# Substitutions in a minibinder against a prevent-host-death family protein

The target is a prevent-host-death family protein from Actinomycetota.

Target sequence: MTSLHYDSYTEARAHLKDLLDAAARGQTATLRRDTARAVVIDAERLRDFLTTVTPSRAEVVPEDGGWSVFIPGLPVAADGPTFDAAIDEMVDALRDYAEDWQDRLLDAPNHRENWGLVLLISLSDDDELRRWLTGQAL

Starting binder sequence: MTAEELAEELSRELDRLARRVSGRAIKAILRQTARELAEAPFTRDEIEDVLFWDGKAVRRVAEKEEERRRQ

Computed backbone of the complex, before any changes:
Amino acid sequence: MTSLHYDSYTEARAHLKDLLDAAARGQTATLRRDTARAVVIDAERLRDFLTTVTPSRAEVVPEDGGWSVFIPGLPVAADGPTFDAAIDEMVDALRDYAEDWQDRLLDAPNHRENWGLVLLISLSDDDELRRWLTGQAL
Amino acid sequence: MTAEELAEELSRELDRLARRVSGRAIKAILRQTARELAEAPFTRDEIEDVLFWDGKAVRRVAEKEEERRRQ
């Protein structure tokens, strides 16, 4: 018996600490605001889940004295003169994509489905994204 | 020409362009755009959005290459 739920915005706001503490423990923490339902989730638990279900599948290939990086299925790519430079450019390209997604593309039919990826990018620091791109779990 | 016919024609043209491009990063973006246009029905406005965003991705790669060549 460990889930937490508040039926209104006012009630949830008054108990924000309880929602955050429940989420940190890994308990289900939810609230209703009018007709919309929301959940409070620990960011690190969510990021770990997303990395499990959203592998990068990035291809990093040598090319013309440098390196190219791309992810099949996404219009995101980068290159650089070294492996590490190409990965760093790809991190920047992913952040640009996630920003554009949140500004313009979240309602576009061909981009709507990338919500999970955008969330993963948003929850990750640069080192975590580099590891995600190269297949390292940490 | 219907939006579906336009998307299919653009998809074929992007595949042809991708074959002619030597850089893998730009080639990958062009191939992905062609697949997007082939895989789902789009309105004309949605086709324009796909081309705008994916064109921006191509320009980003090209501008980074140009900056490196100037250094």

Every structure and binding outcome described here is computed rather than measured.

Trial 1. The A25->W variant is predicted to bind less tightly than the starting sequence, our initial working design. A25, in the binder's second helix, rests against target A78, and with tryptophan there the binder has no reliably predicted placement. The large ring probably lacks room against the target's strand. Alanine stays.

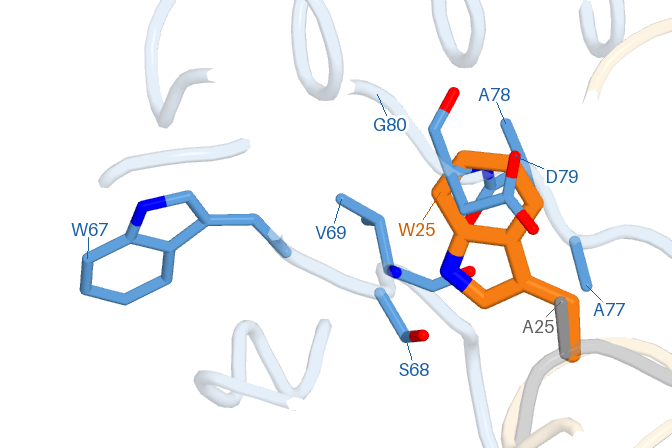
A25->W overlaid on the earlier design's pose, with the old side chain gray, the new one orange, and target residues including A77, A78 and D79 blue. These views use one predicted model apiece and draw its polar contacts as dashes; the text goes by what most predictions agree on, which may be fewer bonds.

Trial 2. Should the binder carry R60->Q, its affinity is expected to fall. R60, in the binder's third helix, forms salt bridges with target E89 and D96 and lies against D92 and A93. The glutamine variant gives no dependable pose. Losing a positive charge beside these acidic residues may matter in this design, which keeps arginine.

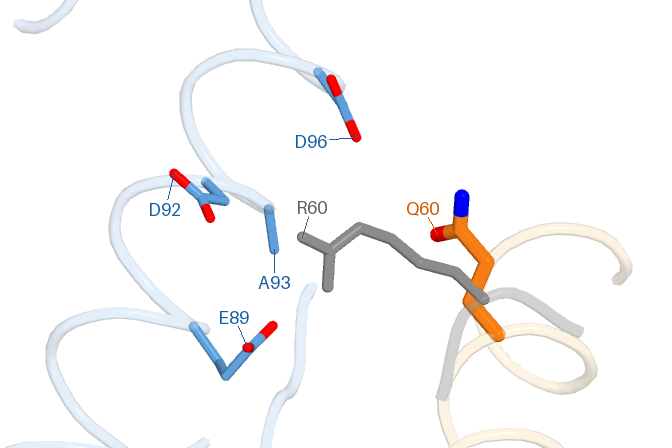
R60->Q with target E89, D92, A93 and D96.

Trial 3. With V21->P, predicted binding suffers. V21 sits in a binder loop with no consistent target contact, and the proline variant cannot be placed with confidence. Contacts do not explain the loss, though proline may restrict the loop's backbone unfavorably. Valine stays.

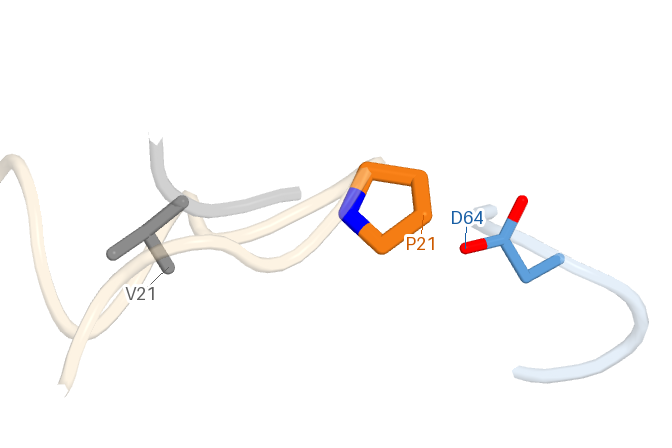
V21->P overlaid on the earlier design's pose, with target D64.

Trial 4. With R60->Y, the binder likely ranks below the working design. Arginine's pairing with target E89 and D96 gives way to an uncertain binding arrangement. A neutral, rigid ring may be a poor match for this acidic helix, and the substitution is dropped.

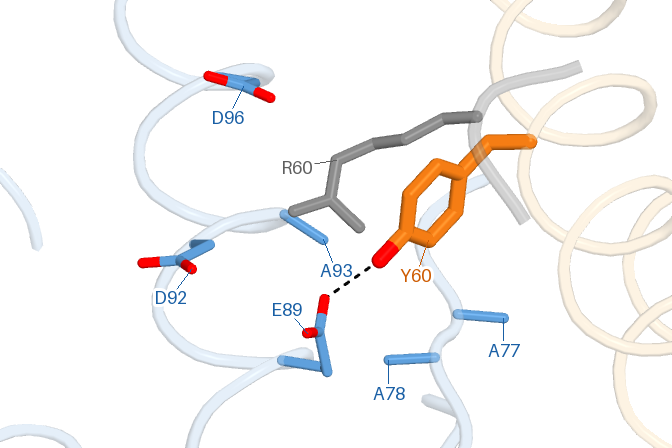
R60->Y with target A77, A78, E89, D92, A93 and D96.

Trial 5. The W53->V variant is predicted to bind far more tightly than the working design. In the binder's third helix, W53 touches target D100 and L105; valine keeps both and adds Y97. Elsewhere, binder E36 moves its hydrogen bond from target N110 to H111, binder R24 gains target F70, and binder E46 leaves target P109. The smaller side chain may let the helices seat better. V53 joins the working design.

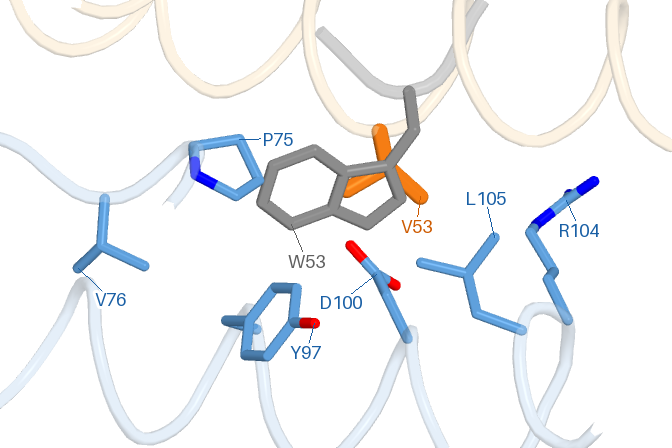
W53->V with target Y97, D100, R104 and L105.

Trial 6. Should the binder carry E36->R, its computed affinity falls steeply. E36, in the binder's second helix, contacts target N110 and hydrogen-bonds to H111, whereas arginine only grazes G73, P75, W101 and H111. Binder A40 and F42 also lose target P109. A longer side chain of opposite charge apparently unsettles this region, so glutamate stays.

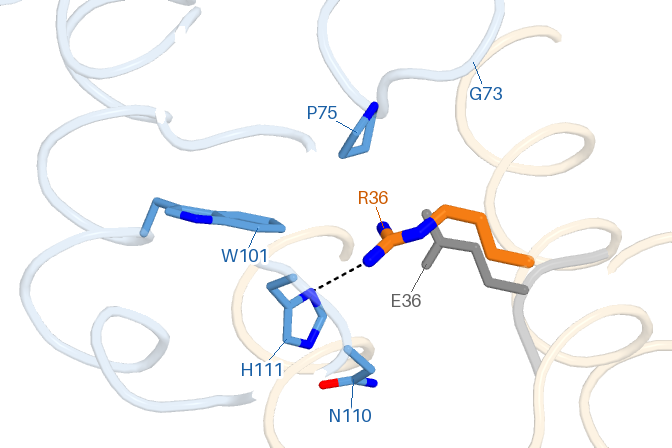
E36->R with target G73, P75, W101, N110 and H111.

Trial 7. With R60->N, predicted binding is essentially unaffected. Asparagine gives up the salt bridges to target E89 and D96 and merely brushes D96. Those bridges thus seem dispensable here. The earlier substitutions at this position were made before the binder had V53, which may account for the difference. The working design keeps R60.

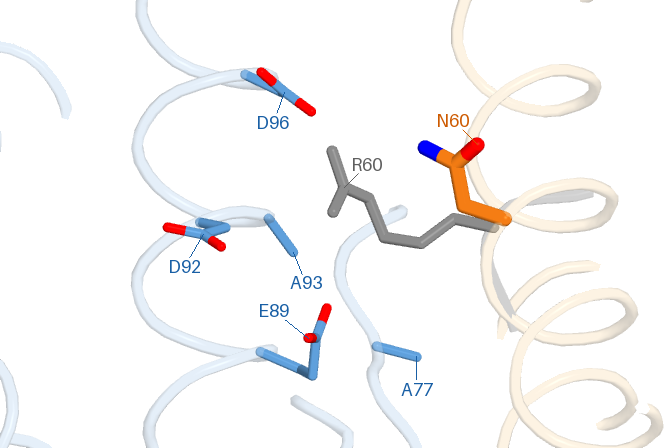
R60->N with target A77, E89, D92, A93 and D96.

Trial 8. With A57->Q, the binder is predicted to rank far above the working design. A57, in the binder's third helix, scarcely reaches target P75. Glutamine extends to lie against target V76 and hydrogen-bond to the backbone of A93, while binder V53 gains target R104. The longer side chain plausibly fills unused space and anchors its amide there. Q57 is carried forward.

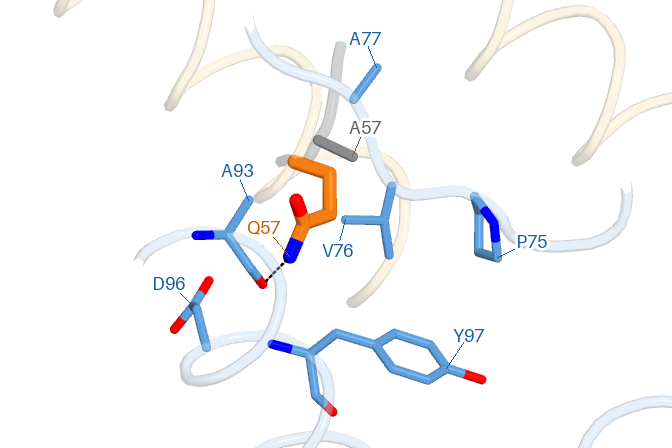
A57->Q with target P75, V76, A93 and Y97.

Trial 9. The Q32->I variant is expected to bind far less tightly than the working design. Q32, in the binder's second helix, runs along target G73, L74 and P75 and hydrogen-bonds to the G73 backbone. No trustworthy pose emerges with isoleucine. Its branched, nonpolar side chain cannot make that bond, a likely reason for the loss. Glutamine stays.

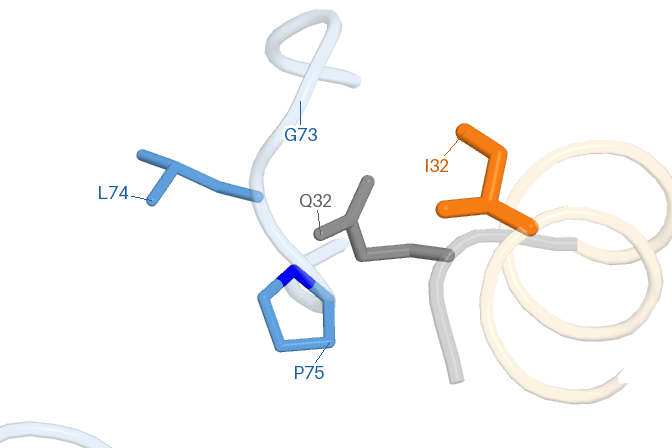
Q32->I with target G73, L74 and P75.

Trial 10. Should the binder carry D49->Y, its modelled affinity holds about steady. D49, in the binder's third helix, forms a salt bridge with target R104. Tyrosine instead hydrogen-bonds to target D103 and leans on R104 and L105, while binder F52 and V53 lose touch with R104. Gains and losses appear to cancel, and D49 remains.

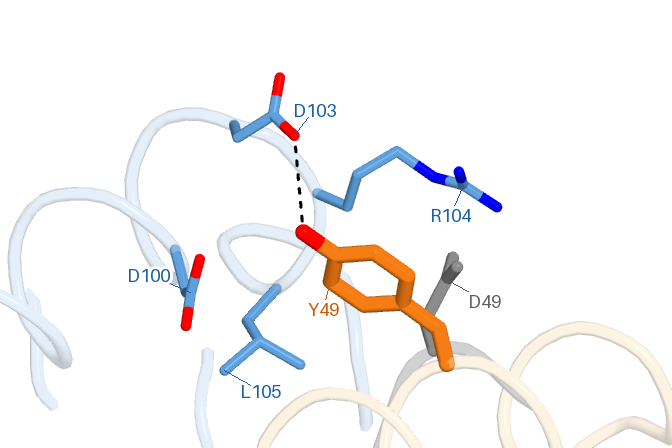
D49->Y with target D100, D103, R104 and L105.

Trial 11. With E65->G, predicted binding hardly changes. E65, in the binder's third helix, touches target D79, bringing like charges together; glycine makes no lasting contact. Any relief from repulsion may be offset by the lost contact or by glycine's low helix propensity. E65 is retained.

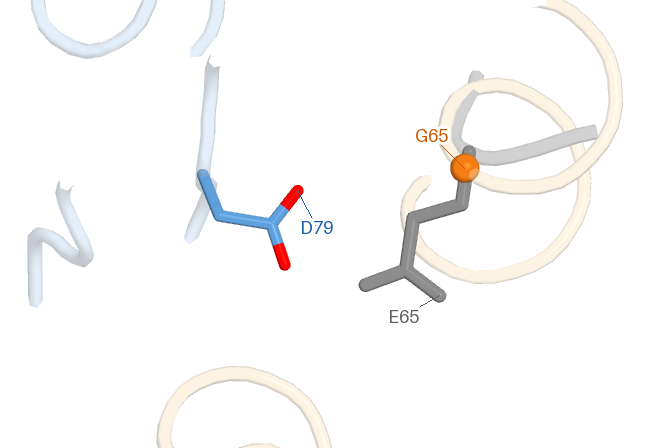
E65->G with target D79.

Trial 12. With R60->W, the binder is expected to rank far below the working design. Arginine at this stage lies against target D92 and A93, while the tryptophan variant has no well-defined placement. Given that asparagine is tolerated and tyrosine is not, bulk seems a likelier cause than lost charge, although bulk alone would not explain glutamine's result. R60 stays.

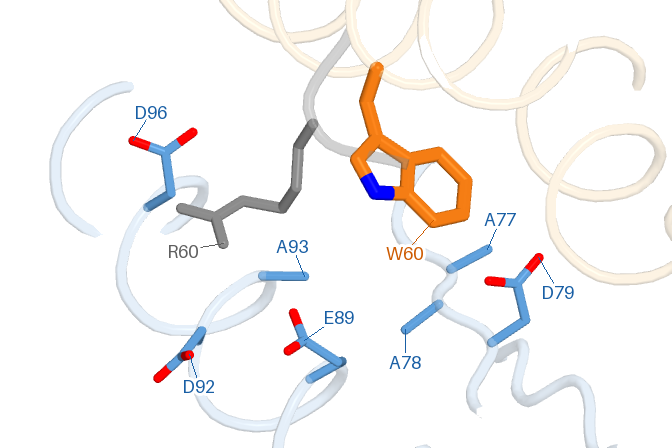
R60->W overlaid on the earlier design's pose, with target residues including E89, D92, A93 and D96.

Trial 13. The I29->Q variant is predicted to bind much less tightly than the working design. I29, in the binder's second helix, sits against target P75 and A77. Glutamine hydrogen-bonds to the backbone of target P75 and V76 but loses A77. The new bonds probably cannot repay the lost nonpolar packing and the cost of stripping water from an amide. Isoleucine is kept.

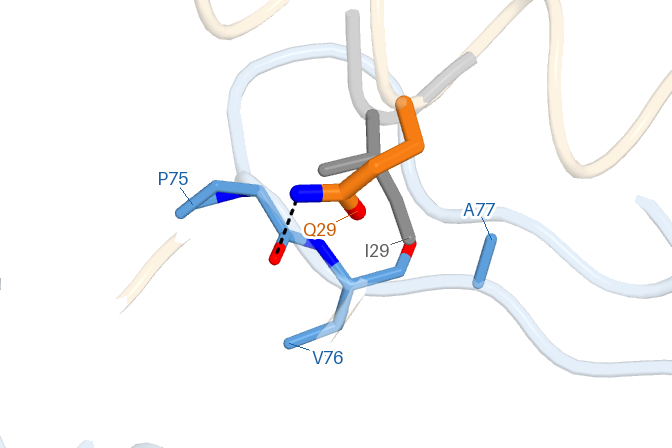
I29->Q with target P75, V76 and A77.

Trial 14. Should the binder carry T33->V, its affinity is expected to drop. At this position in the binder's second helix, threonine and valine both only skim target P75. The contacts do not explain why exchanging a hydroxyl for a methyl group is unfavorable. T33 remains.

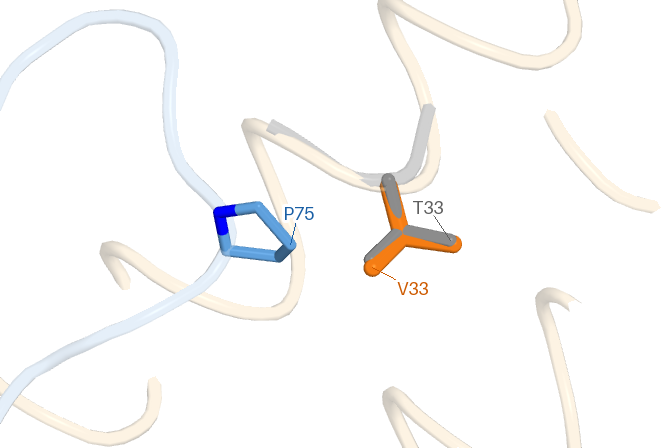
T33->V with target P75.

Trial 15. With S22->E, computed binding is about the same. Either residue in this binder loop makes only glancing contact with target E63. A salt bridge appears elsewhere, between binder R69 and target D64, without evident benefit. Serine stays.

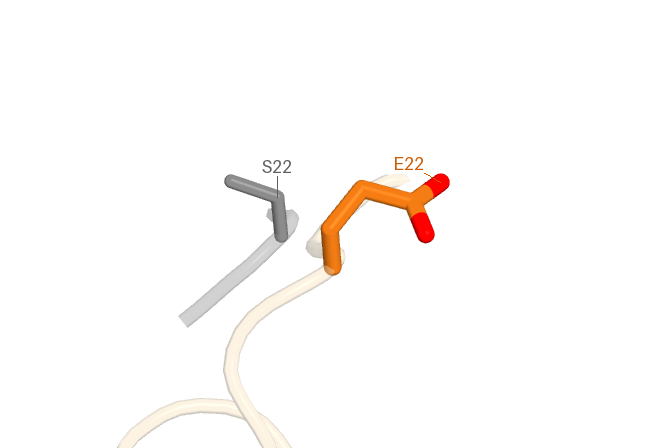
S22->E, with no target residue near enough to draw.

Trial 16. With Q57->V, the binder is predicted to rank far below the working design. Valine touches target P75 and V76 but loses the hydrogen bond to the A93 backbone, and binder V53 parts from target R104. Since alanine also fares much worse than glutamine, this position seems to need both reach and a polar tip. Q57 is retained.

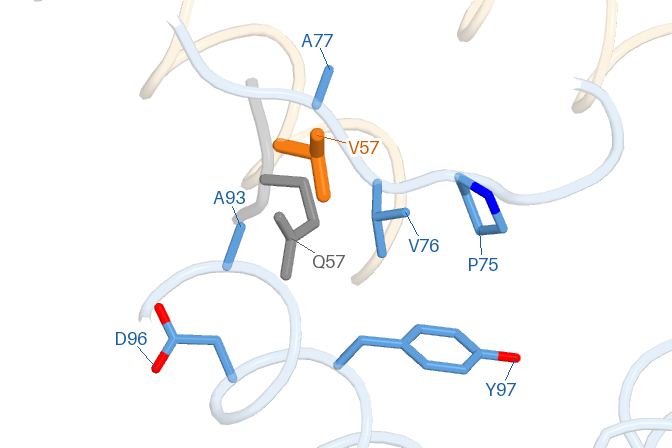
Q57->V with target P75, V76, A93 and Y97.

Trial 17. The R24->L variant is expected to bind more tightly than the working design. In the binder's second helix, leucine preserves arginine's contacts with target V61 and E63, including a backbone hydrogen bond to E63, but no longer reaches F70. No added contact explains the gain; a compact nonpolar side chain may simply suit V61 better. L24 is carried forward.

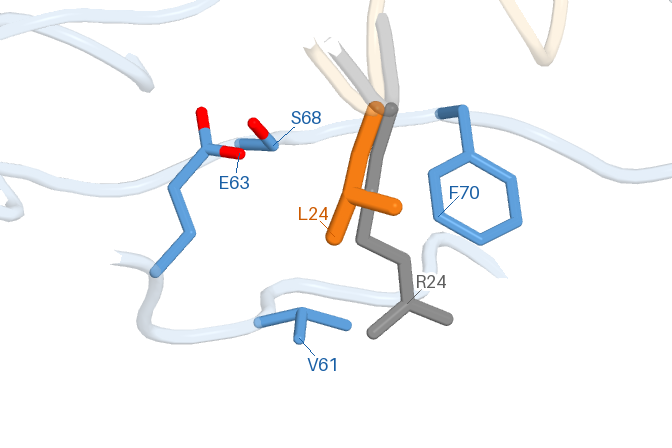
R24->L with target V61, E63, S68 and F70.

The best design of the series combines W53->V, A57->Q and R24->L. It has a confidently modelled interface and is predicted to bind far better than the starting sequence.

Final binder sequence: MTAEELAEELSRELDRLARRVSGLAIKAILRQTARELAEAPFTRDEIEDVLFVDGKQVRRVAEKEEERRRQ

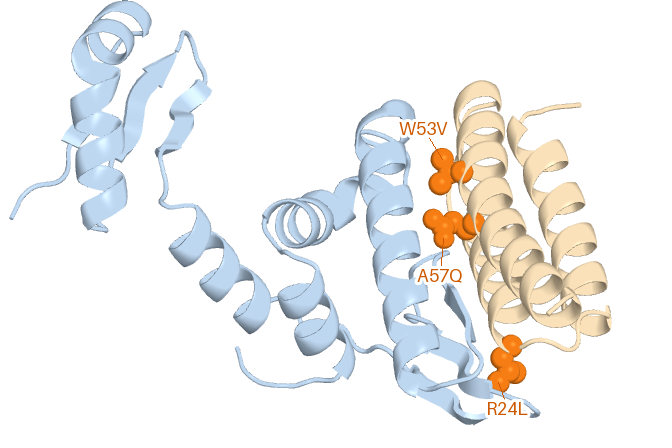
The whole final complex, with the target pale blue, the binder pale orange, and side chains that differ from the start as orange spheres.

Against this target, the predictions favor a binder whose second and third helices carry the interface. On the second helix, they favor leucine at 24 beside target V61, a small residue at 25 against target A78, and nonpolar isoleucine at 29 over target P75 and A77. Hydrogen-bonding side chains are preferred farther along: glutamine at 32 for the target's G73 backbone and glutamate at 36 for its H111.

On the third helix, they favor compact valine over tryptophan at 53, near target D100, R104 and L105, and glutamine at 57 to reach the target's A93 backbone. Arginine suits binder position 60, though asparagine is tolerated with V53 present. Binder positions 22, 49 and 65 each accept the one alternative tried.

In the binder, the predictions argue against aromatic bulk at 25 or 60, proline at 21, glutamine at 29, isoleucine at 32, valine at 33, arginine at 36 and short nonpolar side chains at 57. Glutamine at 60 is also disfavored, at least in the starting sequence.